Residue replacements in an antibody Fv against antitoxin HigA-2

The target is antitoxin HigA-2 from Vibrio cholerae serotype O1: MSNRDLFAELSSALVEAKQHSEGKLTLKTHHVNDVGELNISPDEIVSIREQFNMSRGVFARLLHTSSRTLENWEQGRSVPNGQAVTLLKLVQRHPETLSHIAEL

The starting Fv, numbered sequentially along each chain, is: VH: EVQLVQSGAEVKKPGSSVKVSCKASGGTFRHDVISWVRQAPGQGLEWMGGIIPILDYINYAQKFQGRVTITADESTSTAYMELSSLRSEDTAVYYCAREDLFDFIYGASIPSWGQGTLVTVSS VL: NFMLTQPHSVSESPGKTVTISCTRSSGSIGRSSVYWYQQRPGSAPTTVIYRNDQRPSGVPDRFSGSIDSSSNSASLTISGLKTEDEADYYCQSSDSDSDTEVFGGGTKLTVL

Predicted starting complex, target first:
Amino acid sequence: MSNRDLFAELSSALVEAKQHSEGKLTLKTHHVNDVGELNISPDEIVSIREQFNMSRGVFARLLHTSSRTLENWEQGRSVPNGQAVTLLKLVQRHPETLSHIAEL
Amino acid sequence: EVQLVQSGAEVKKPGSSVKVSCKASGGTFRHDVISWVRQAPGQGLEWMGGIIPILDYINYAQKFQGRVTITADESTSTAYMELSSLRSEDTAVYYCAREDLFDFIYGASIPSWGQGTLVTVSS
Amino acid sequence: NFMLTQPHSVSESPGKTVTISCTRSSGSIGRSSVYWYQQRPGSAPTTVIYRNDQRPSGVPDRFSGSIDSSSNSASLTISGLKTEDEADYYCQSSDSDSDTEVFGGGTKLTVL
């Protein structure tokens, strides 16, 4: 089970407790969806790296992951976790973020 | 525009080592992707390895693995290539070349080449 | 690992157009950017095309680069040939799997 499932359970419990105390109807399902489900395909990952004209090794180094992990993502052998997806999407939309990451 | 100035020509005996320097000016050295490329007389260009100072990322061509060492000194904006156990077939002009790691942000980085350093290995 | 194959030489008359090919032996040509270098005798290489089709400042617009997925190749095209274009030309691309750079064998351009 992912941290997303645990968060959904906690969010639902808090909403239900508040609604019970106030006598209101529940909106539990939207709390899970408000966190958002970011997805990224292997092809999108490759496209992002190629947009920057970077080798797999260089891009992995910038993202603080291994070249083998990035290869597995690009070939669909594994799926990036939520934090990695968020970082990849941020870099995709805001390329200058890569230069900021390099300065860490 | 970045300029690359290399150290002078060298004559070496087989079995010795050579260290060629490449000083950059006019850019942000730590953001450079620096490559070392050699050219034997009458031959084409051959990539030896490269370094990206900001990432401390170094990679070598398999042919030179174990004989080449590439380093960079950010305080002097200078990259170095050292080739050990020299043989007569290592006689070549050695070039450094660079581009900016982040040129995708600005789109204006011009890949630059040093003037070359002739290394002659003879008995 | 892959090779980049260029013709050994090409020639053409002043004012005409020449195209120099650069064919990748395995994996797609589109996986990495292609660079083109000009080298005159006794001189260091200079970049004439970077990132497939971009010209550095100072390179005449008669130099152009292109990618052809169907033949798995890149091309350098020089129109309006001048005698000063006589040089060796190299293509270069990266091997993303091994993090290495690969050069073509070079093409000697003669302007007759």
């Amino acid at each position: 089970m992912s941290n997303r499932d645990l968060f959904a359970e906690l969010s639902s419990a808090l909403v239900e407790a508040k609604q019970h105390s106030e006598g209101k109807l529940t909106l539990k399902t939207h709390h899970v969806n408000d966190v958002g489900e970011l997805n990224i395909s292997p092809d999108e990952i490759v496209s992002i790296r190629e947009q920057f004209n970077m080798s797999r090794g260089v891009f992995a180094r910038l993202l603080h992951t291994s070249s083998r992990t990035l290869e597995n993502w690009e070939q669909g052998r594994s799926v990036p976790n939520g934090q990695a997806v968020t970082l990849l999407k941020l870099v995709q939309r805001h390329p200058e973020t890569l230069s900021h990451i390099a300065e860490l | 525009e970045v300029q690359l100035v290399q150290s002078g020509a060298e004559v070496k005996k087989p079995g010795s080592s050579v260290k060629v320097s490449c000083k950059a000016s006019g850019g942000t050295f730590r953001h450079d992707v620096i490559s070392w490329v050699r050219q034997a007389p009458g031959q084409g260009l051959e990539w030896m390895g490269g370094i990206i100072p900001i990432l401390d990322y170094i990679n070598y061509a398999q042919k030179f693995q174990g004989r080449v060492t590439i380093t960079a000194d950010e305080s002097t904006s200078t990259a170095y290539m050292e080739l050990s156990s020299l043989r007569s077939e290592d006689t070549a002009v050695y070039y450094c070349a660079r581009e900016d790691l982040f040129d995708f942000i600005y789109g204006a980085s011009i890949p630059s080449w040093g003037q070359g350093t002739l290394v002659t290995v003879s008995s | 690992n892959f090779m980049l194959t260029q013709p050994h030489s090409v020639s053409e008359s002043p004012g005409k157009t020449v195209t120099i090919s650069c064919t990748r032996s395995s994996g797609s040509i589109g996986r990495s950017s292609v660079y083109w270098y000009q080298q005159r005798p006794g001189s260091a290489p200079t970049t004439v095309i970077y990132r497939n089709d971009q010209r550095p400042s100072g390179v005449p617009d008669r130099f152009s680069g292109s990618i052809d997925s169907s033949s798995n190749s890149a091309s350098l095209t020089i129109s309006g040939l001048k005698t000063e274009d006589e040089a060796d030309y190299y293509c270069q691309s990266s091997d993303s799997d091994s993090d290495t750079e690969v050069f073509g064998g070079g093409t000697k351009l003669t302007v007759l």

Every structure and every effect on binding described here comes from computation, not from experiment.

The first variant is H:R30->H + H:H31->N + H:F102->W + L:D99->F, where H: and L: mark the binder's heavy and light chains and target residues carry no prefix. The takeaway is that predicted binding deteriorates sharply. In the starting design, H:R30 forms a salt bridge with E103, H:H31 hydrogen bonds to the same glutamate, H:F102 lies against L98, S99 and A102, and L:D99 hydrogen bonds to S55. The variant cannot be placed reliably on the target, and no single replacement can be blamed. The starting design remains the incumbent, the best design so far.

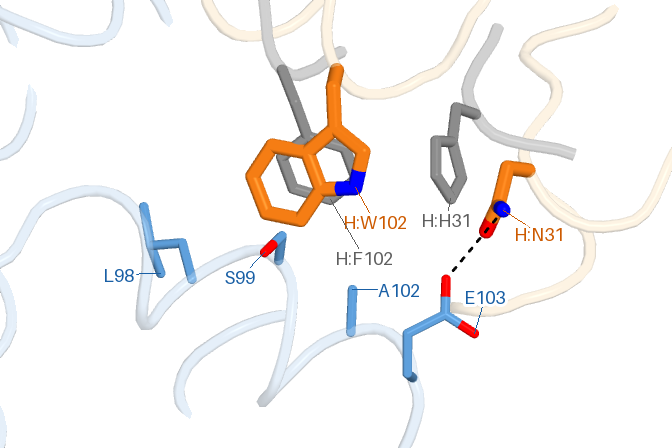
H:F102->W and H:H31->N beside L98, S99, A102 and E103, with old side chains gray, new ones orange and target residues blue. Dashes in these pictures mark polar contacts in a single prediction; the description keeps to bonds found in a majority of the models.

The H:D56->Y variant is set against the incumbent, and its modelled binding is inferior. H:D56 hydrogen bonds through its backbone to R61, whereas the tyrosine only grazes that residue. Farther away, H:F104 leaves M54, P95 and L98 for N53, which suggests that the bulkier, uncharged side chain disturbs the fit beyond its own loop.

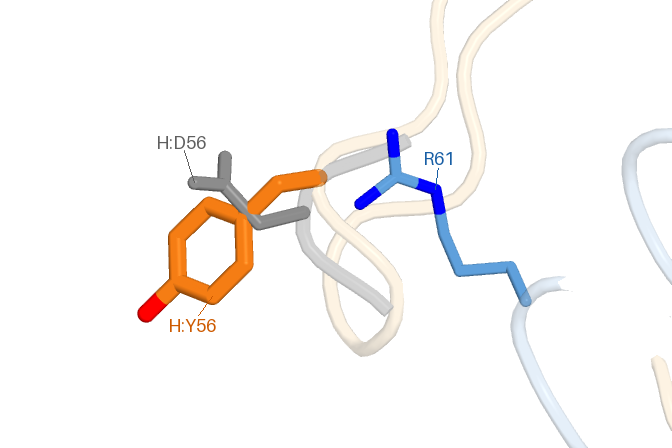
H:D56->Y beside target R61.

The short version for L:D97->S + L:E101->G: likely no change in binding. Serine gives up the salt bridge from L:D97 to R56, and L:S33 loses its backbone hydrogen bond to N53. Neither L:E101 nor its replacement has a lasting target contact. The salt bridge appears dispensable, although the paired replacement could mask a cost. The incumbent stays.

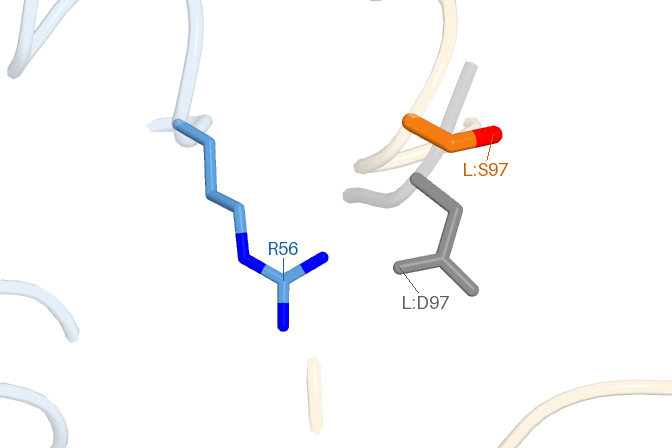
L:D97->S beside target R56.

If H:R30->Y + H:I105->M + L:S96->E + L:D97->E is introduced, binding is predicted to weaken. H:Y30 offers E103 a hydrogen bond in place of a salt bridge, and H:M105 adds F52 to the contacts with P95 and E96. L:E96 only brushes S55, while L:E97 preserves the bridge to R56. Meanwhile H:F104 loses M54 and L98. The lost charge pair or the rearranged nonpolar contacts may be responsible, but their effects cannot be separated.

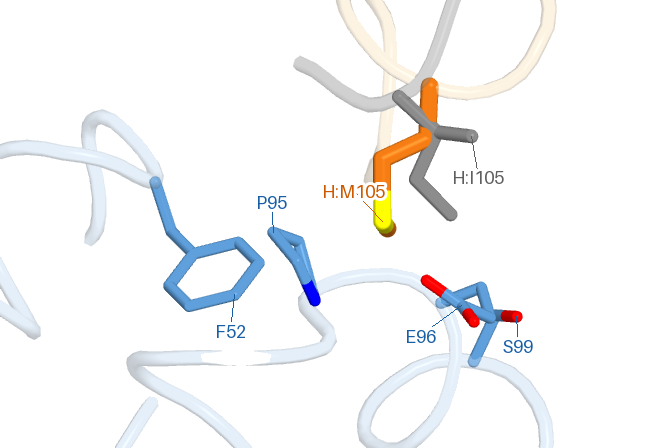
H:I105->M beside target F52, P95, E96 and S99.

For H:F104->K + L:T100->I, the takeaway is that computed binding deteriorates. H:F104, in the third heavy-chain binding loop (CDR-H3), rests on a hydrophobic patch formed by F52, M54, P95 and L98. Lysine merely skims F52 and N53, and its charged tip is probably a poor match for such a surface. Light-chain position 100 has no steady target contact in either form, so the lost ring is the likelier cause.

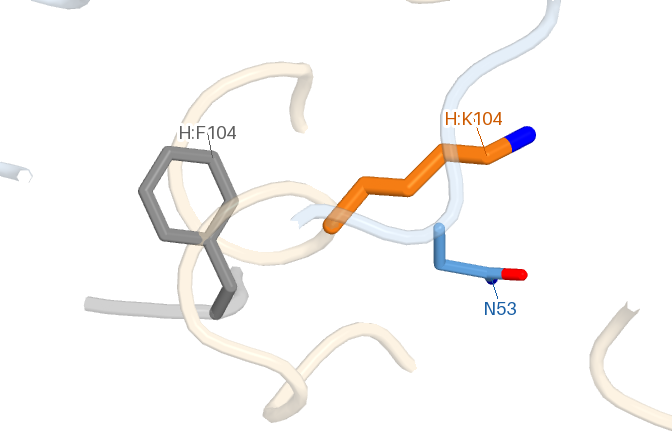
H:F104->K near target N53, with the old binder overlaid on the new pose.

Set against the incumbent, H:F104->I is found to be inferior in predicted binding. Isoleucine retains only M54 from the patch. Although H:I105 picks up F52 and M54, H:H31 loses its hydrogen bond to E103 and H:Y57 loses contact with R61. Hydrophobicity alone seems insufficient here: a short, branched side chain cannot cover the same surface as a broad ring.

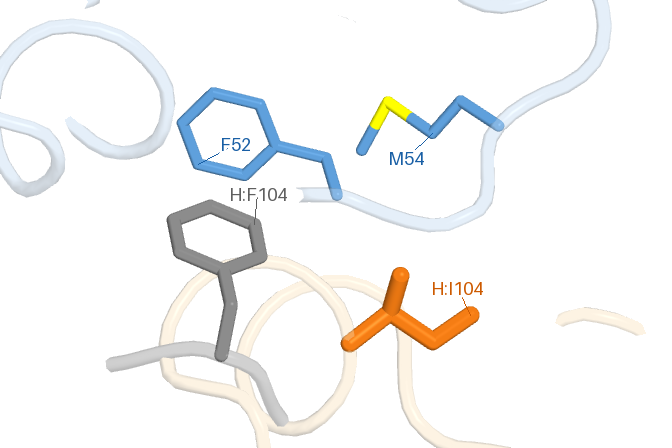
H:F104->I beside target F52 and M54, with the old binder overlaid on the new pose.

The short version for H:F102->Y: likely much worse binding. The phenylalanine sits against L98, S99 and A102 on a target helix, and adding just a hydroxyl leaves no trustworthy model of the complex. Plausibly the site has no room for a larger ring or no partner for a buried polar group. Either reading also fits the earlier variant containing tryptophan here.

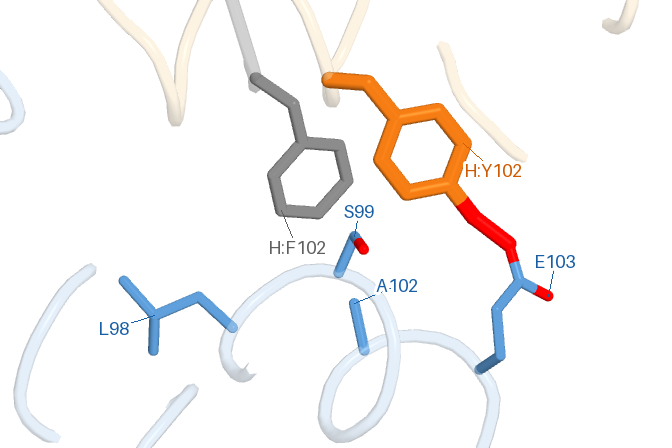
H:F102->Y beside target L98, S99, A102 and E103.

If L:S96->L is introduced, binding is expected to improve. The serine, in CDR-L3, makes only glancing contact with R49, S55 and R56. Leucine settles against E50, N53, M54 and S55, while its backbone hydrogen bonds to R49 and to the backbone of R56. Neighbouring L:D97 gains a salt bridge with R49. The larger nonpolar side chain probably fills space beside the target loop spanning N53 to S55, steadying the binder's backbone for polar contacts. This variant becomes the incumbent.

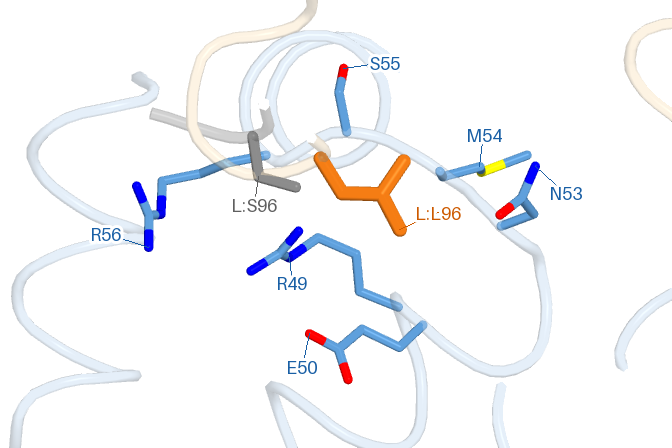
L:S96->L beside target R49, E50, N53, M54, S55 and R56.

The takeaway for H:A108->L is that modelled binding deteriorates. Neither side chain at this CDR-H3 position holds a contact with the target. New contacts appear near the target's amino terminus, where H:F104 and L:R51 meet D5 and L:Q54 meets M1. The added bulk may alter the loop or the pose, but the contacts do not explain the loss.

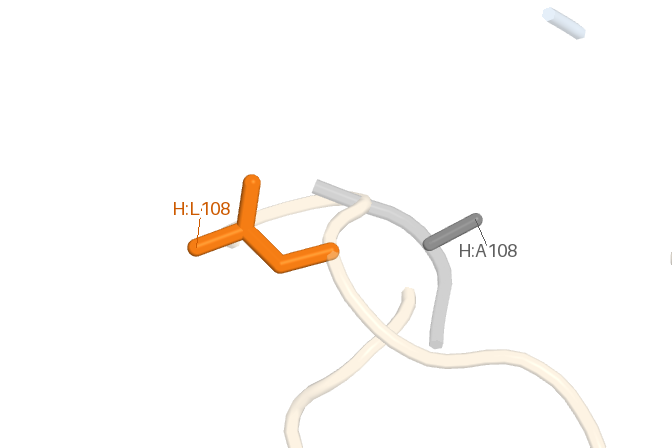
H:A108->L, with the old binder overlaid on the new pose and no target residue near enough to draw.

The H:R30->K + L:L96->W variant is compared with the incumbent, and its computed binding is inferior. Lysine keeps the salt bridge to E103. Tryptophan still covers E50, N53, M54 and S55, but the backbone hydrogen bonds to R49 and R56 disappear, as do the salt bridges of L:D97. The indole may be too large to let the loop sit closely, though a contribution from H:K30 cannot be excluded.

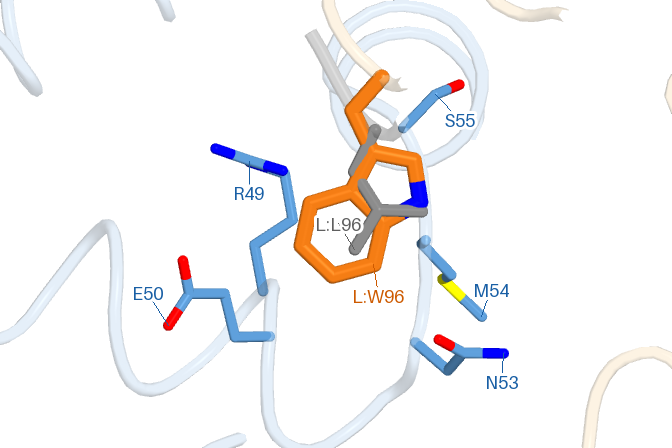
L:L96->W beside target R49, E50, N53, M54 and S55.

In short, H:Y106->S likely leaves binding unchanged. In the incumbent, this CDR-H3 tyrosine hydrogen bonds to S99, whereas serine makes no persistent contact. Other contacts shift, with H:I105 losing P95 and H:F102 gaining L62. The hydrogen bond seems to add little, perhaps because water satisfies S99 about as well. The tyrosine is retained.

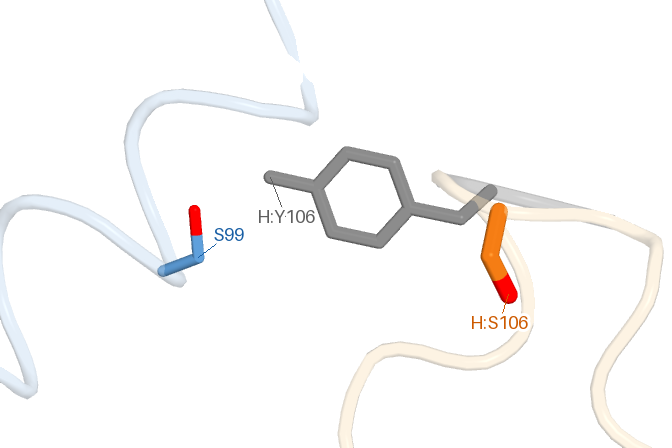
H:Y106->S beside target S99.

If H:L55->D + L:R31->K is introduced, binding is predicted to weaken greatly. H:L55, in CDR-H2, nestles against R61 and L62 and hydrogen bonds to R61 through its backbone. Aspartate scarcely reaches R61, and backbone hydrogen bonds from H:D56 and L:L96 vanish too. Since L:K31 preserves the arginine's salt bridge to E50, suspicion falls mainly on the aspartate. A nearby positive charge does not necessarily make an acid a good substitute for nonpolar packing.

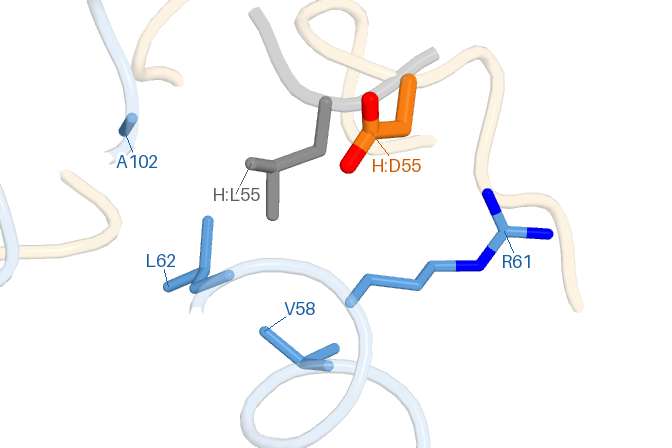
H:L55->D beside target V58, R61, L62 and A102.

For H:V33->T + H:I54->V + H:E99->K + L:Q54->E, the takeaway is that predicted binding improves slightly. H:V54 touches A102 just as the isoleucine does, and the other replaced positions have no stable target contact before or after. H:F102 gains contact with M54. The small benefit may be indirect and cannot be assigned to any one replacement. All four pass into the new incumbent.

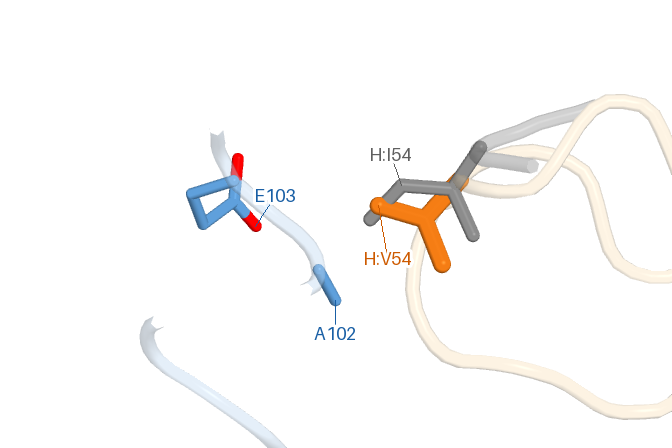
H:I54->V beside target A102 and E103.

The H:F104->I + L:S33->N + L:S94->G + L:L96->S variant is set against this incumbent, and its modelled binding is far inferior. H:F104, which now lies on F52 and N53, gives way to an isoleucine touching Q51 and F52. L:S96 keeps the backbone bond to R56 but loses the leucine's packing and its bond to R49. L:N33 retains a backbone bond to N53, and L:G94 has no steady contact. Both H:I104 and L:S96 are disfavored in earlier single comparisons, so they plausibly share the loss.

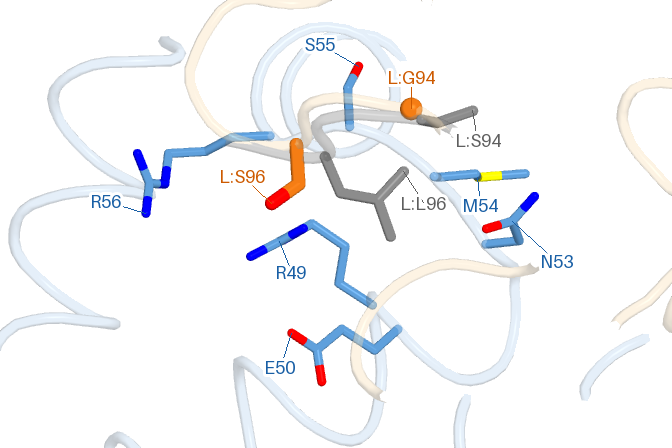
L:L96->S and L:S94->G beside target R49, E50, N53, M54, S55 and R56.

The short version for L:D97->R: likely no change in binding. The aspartate forms salt bridges with R49 and R56 but also lies near the negatively charged E50 and E74. Arginine engages none of them consistently. Attraction and repulsion may roughly cancel at this site, which would agree with the earlier tolerance of serine. The incumbent keeps its aspartate.

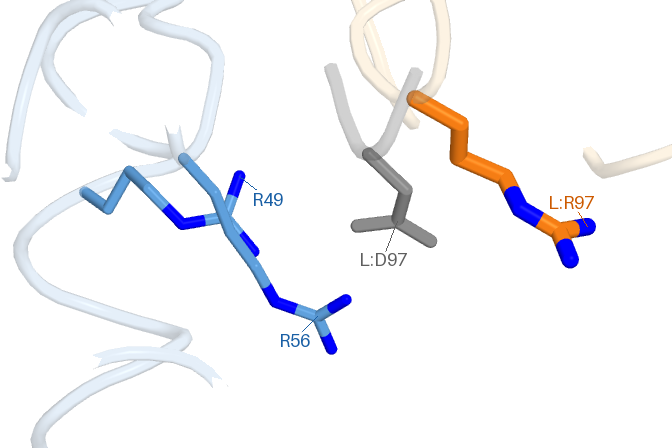
L:D97->R beside target R49 and R56.

If H:F104->G is introduced, binding is expected to weaken. Removing the side chain abolishes its contacts with F52 and N53, and adjacent H:I105 comes away from F52, P95 and E96. Together with the lysine and isoleucine results, this suggests that the ring both supplies contact surface and helps position CDR-H3. Glycine's flexibility may add to the cost.

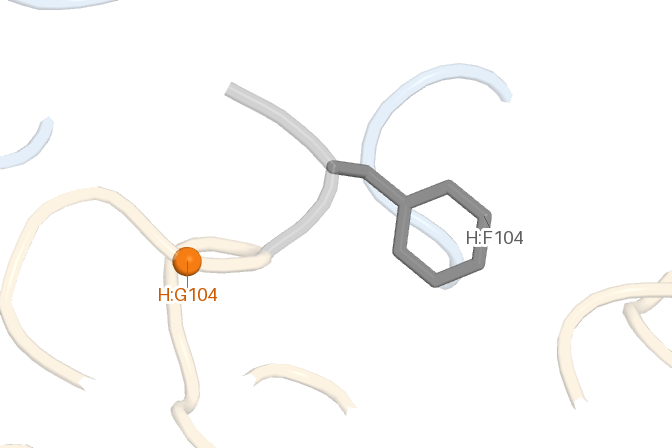
H:F104->G, with the old binder overlaid on the new pose and no target residue near enough to draw.

The takeaway for L:D53->N + L:S98->E is that computed binding improves slightly. The pair removes a negative charge from CDR-L2 and adds one to CDR-L3. Neither position has a lasting target contact before or after, so the contacts leave the gain unexplained. Both replacements are carried forward.

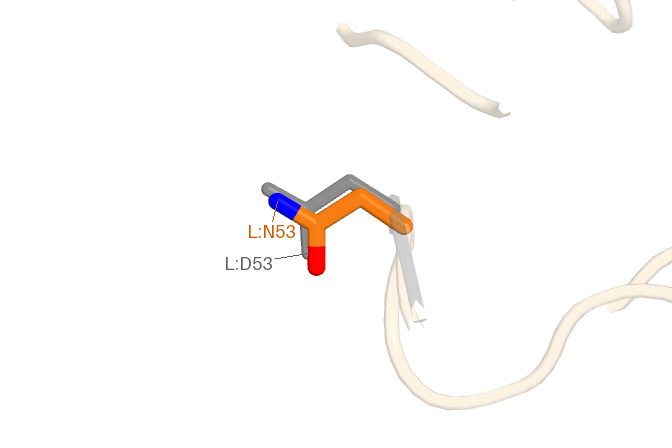
L:D53->N, with no target residue near enough to draw.

Set against the updated incumbent, H:Y57->L proves inferior in predicted binding. The CDR-H2 tyrosine spans G57, V58 and R61 along a target helix, whereas leucine reaches only V58, and H:I52 loses its own contact with V58. A flat ring probably suits the shallow surface at G57 better than a branched side chain does. The tyrosine stays.

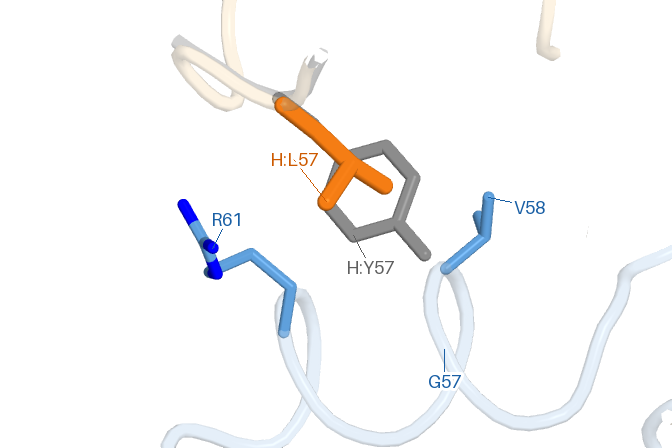
H:Y57->L beside target G57, V58 and R61.

The best design overall carries H:V33->T + H:I54->V + H:E99->K + L:D53->N + L:Q54->E + L:S96->L + L:S98->E. It is predicted to bind far better than the starting design, and its interface is modelled with confidence.

Its sequence is: VH: EVQLVQSGAEVKKPGSSVKVSCKASGGTFRHDTISWVRQAPGQGLEWMGGIIPVLDYINYAQKFQGRVTITADESTSTAYMELSSLRSEDTAVYYCARKDLFDFIYGASIPSWGQGTLVTVSS VL: NFMLTQPHSVSESPGKTVTISCTRSSGSIGRSSVYWYQQRPGSAPTTVIYRNNERPSGVPDRFSGSIDSSSNSASLTISGLKTEDEADYYCQSSDLDEDTEVFGGGTKLTVL

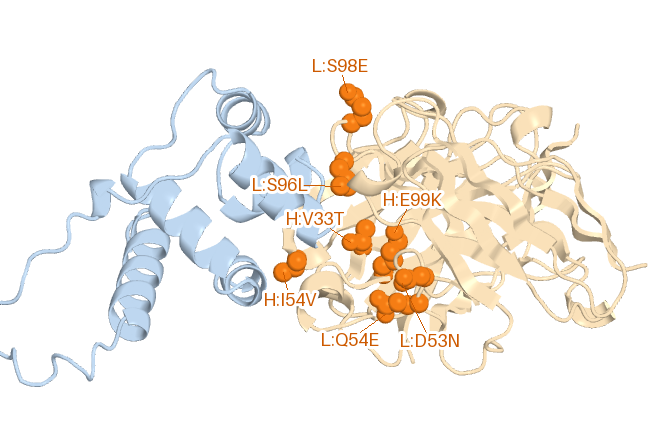
The whole final complex, with the target pale blue, the binder pale orange and side chains that differ from the start as orange spheres.

Against HigA-2, the predictions favor nonpolar side chains of closely matched size and shape. In CDR-H3, they favor phenylalanine at H:102, against M54, L98, S99 and A102, and at H:104, against F52 and N53, with H:I105 covering the adjoining surface. In CDR-H2, they favor tyrosine at H:57 over G57, V58 and R61, and probably leucine at H:55 against R61 and L62, with H:D56 preserved beside it. In the light chain, leucine at L:96 is the only gain traced to a single replacement, combining packing along the N53 to S55 loop with backbone hydrogen bonds.

The case for individual polar side-chain contacts is weaker. H:R30 and H:H31 at E103, L:R31 at E50 and L:D99 at S55 are reasonable to keep, though none is tested alone, while L:D97 and H:Y106 tolerate replacement. The predictions argue against adding a hydroxyl at H:102, removing the ring at H:104 or H:57, and adding bulk at H:56 or H:108. With less certainty, because other replacements accompany them, they also disfavor an acid at H:55 and a side chain as large as tryptophan at L:96.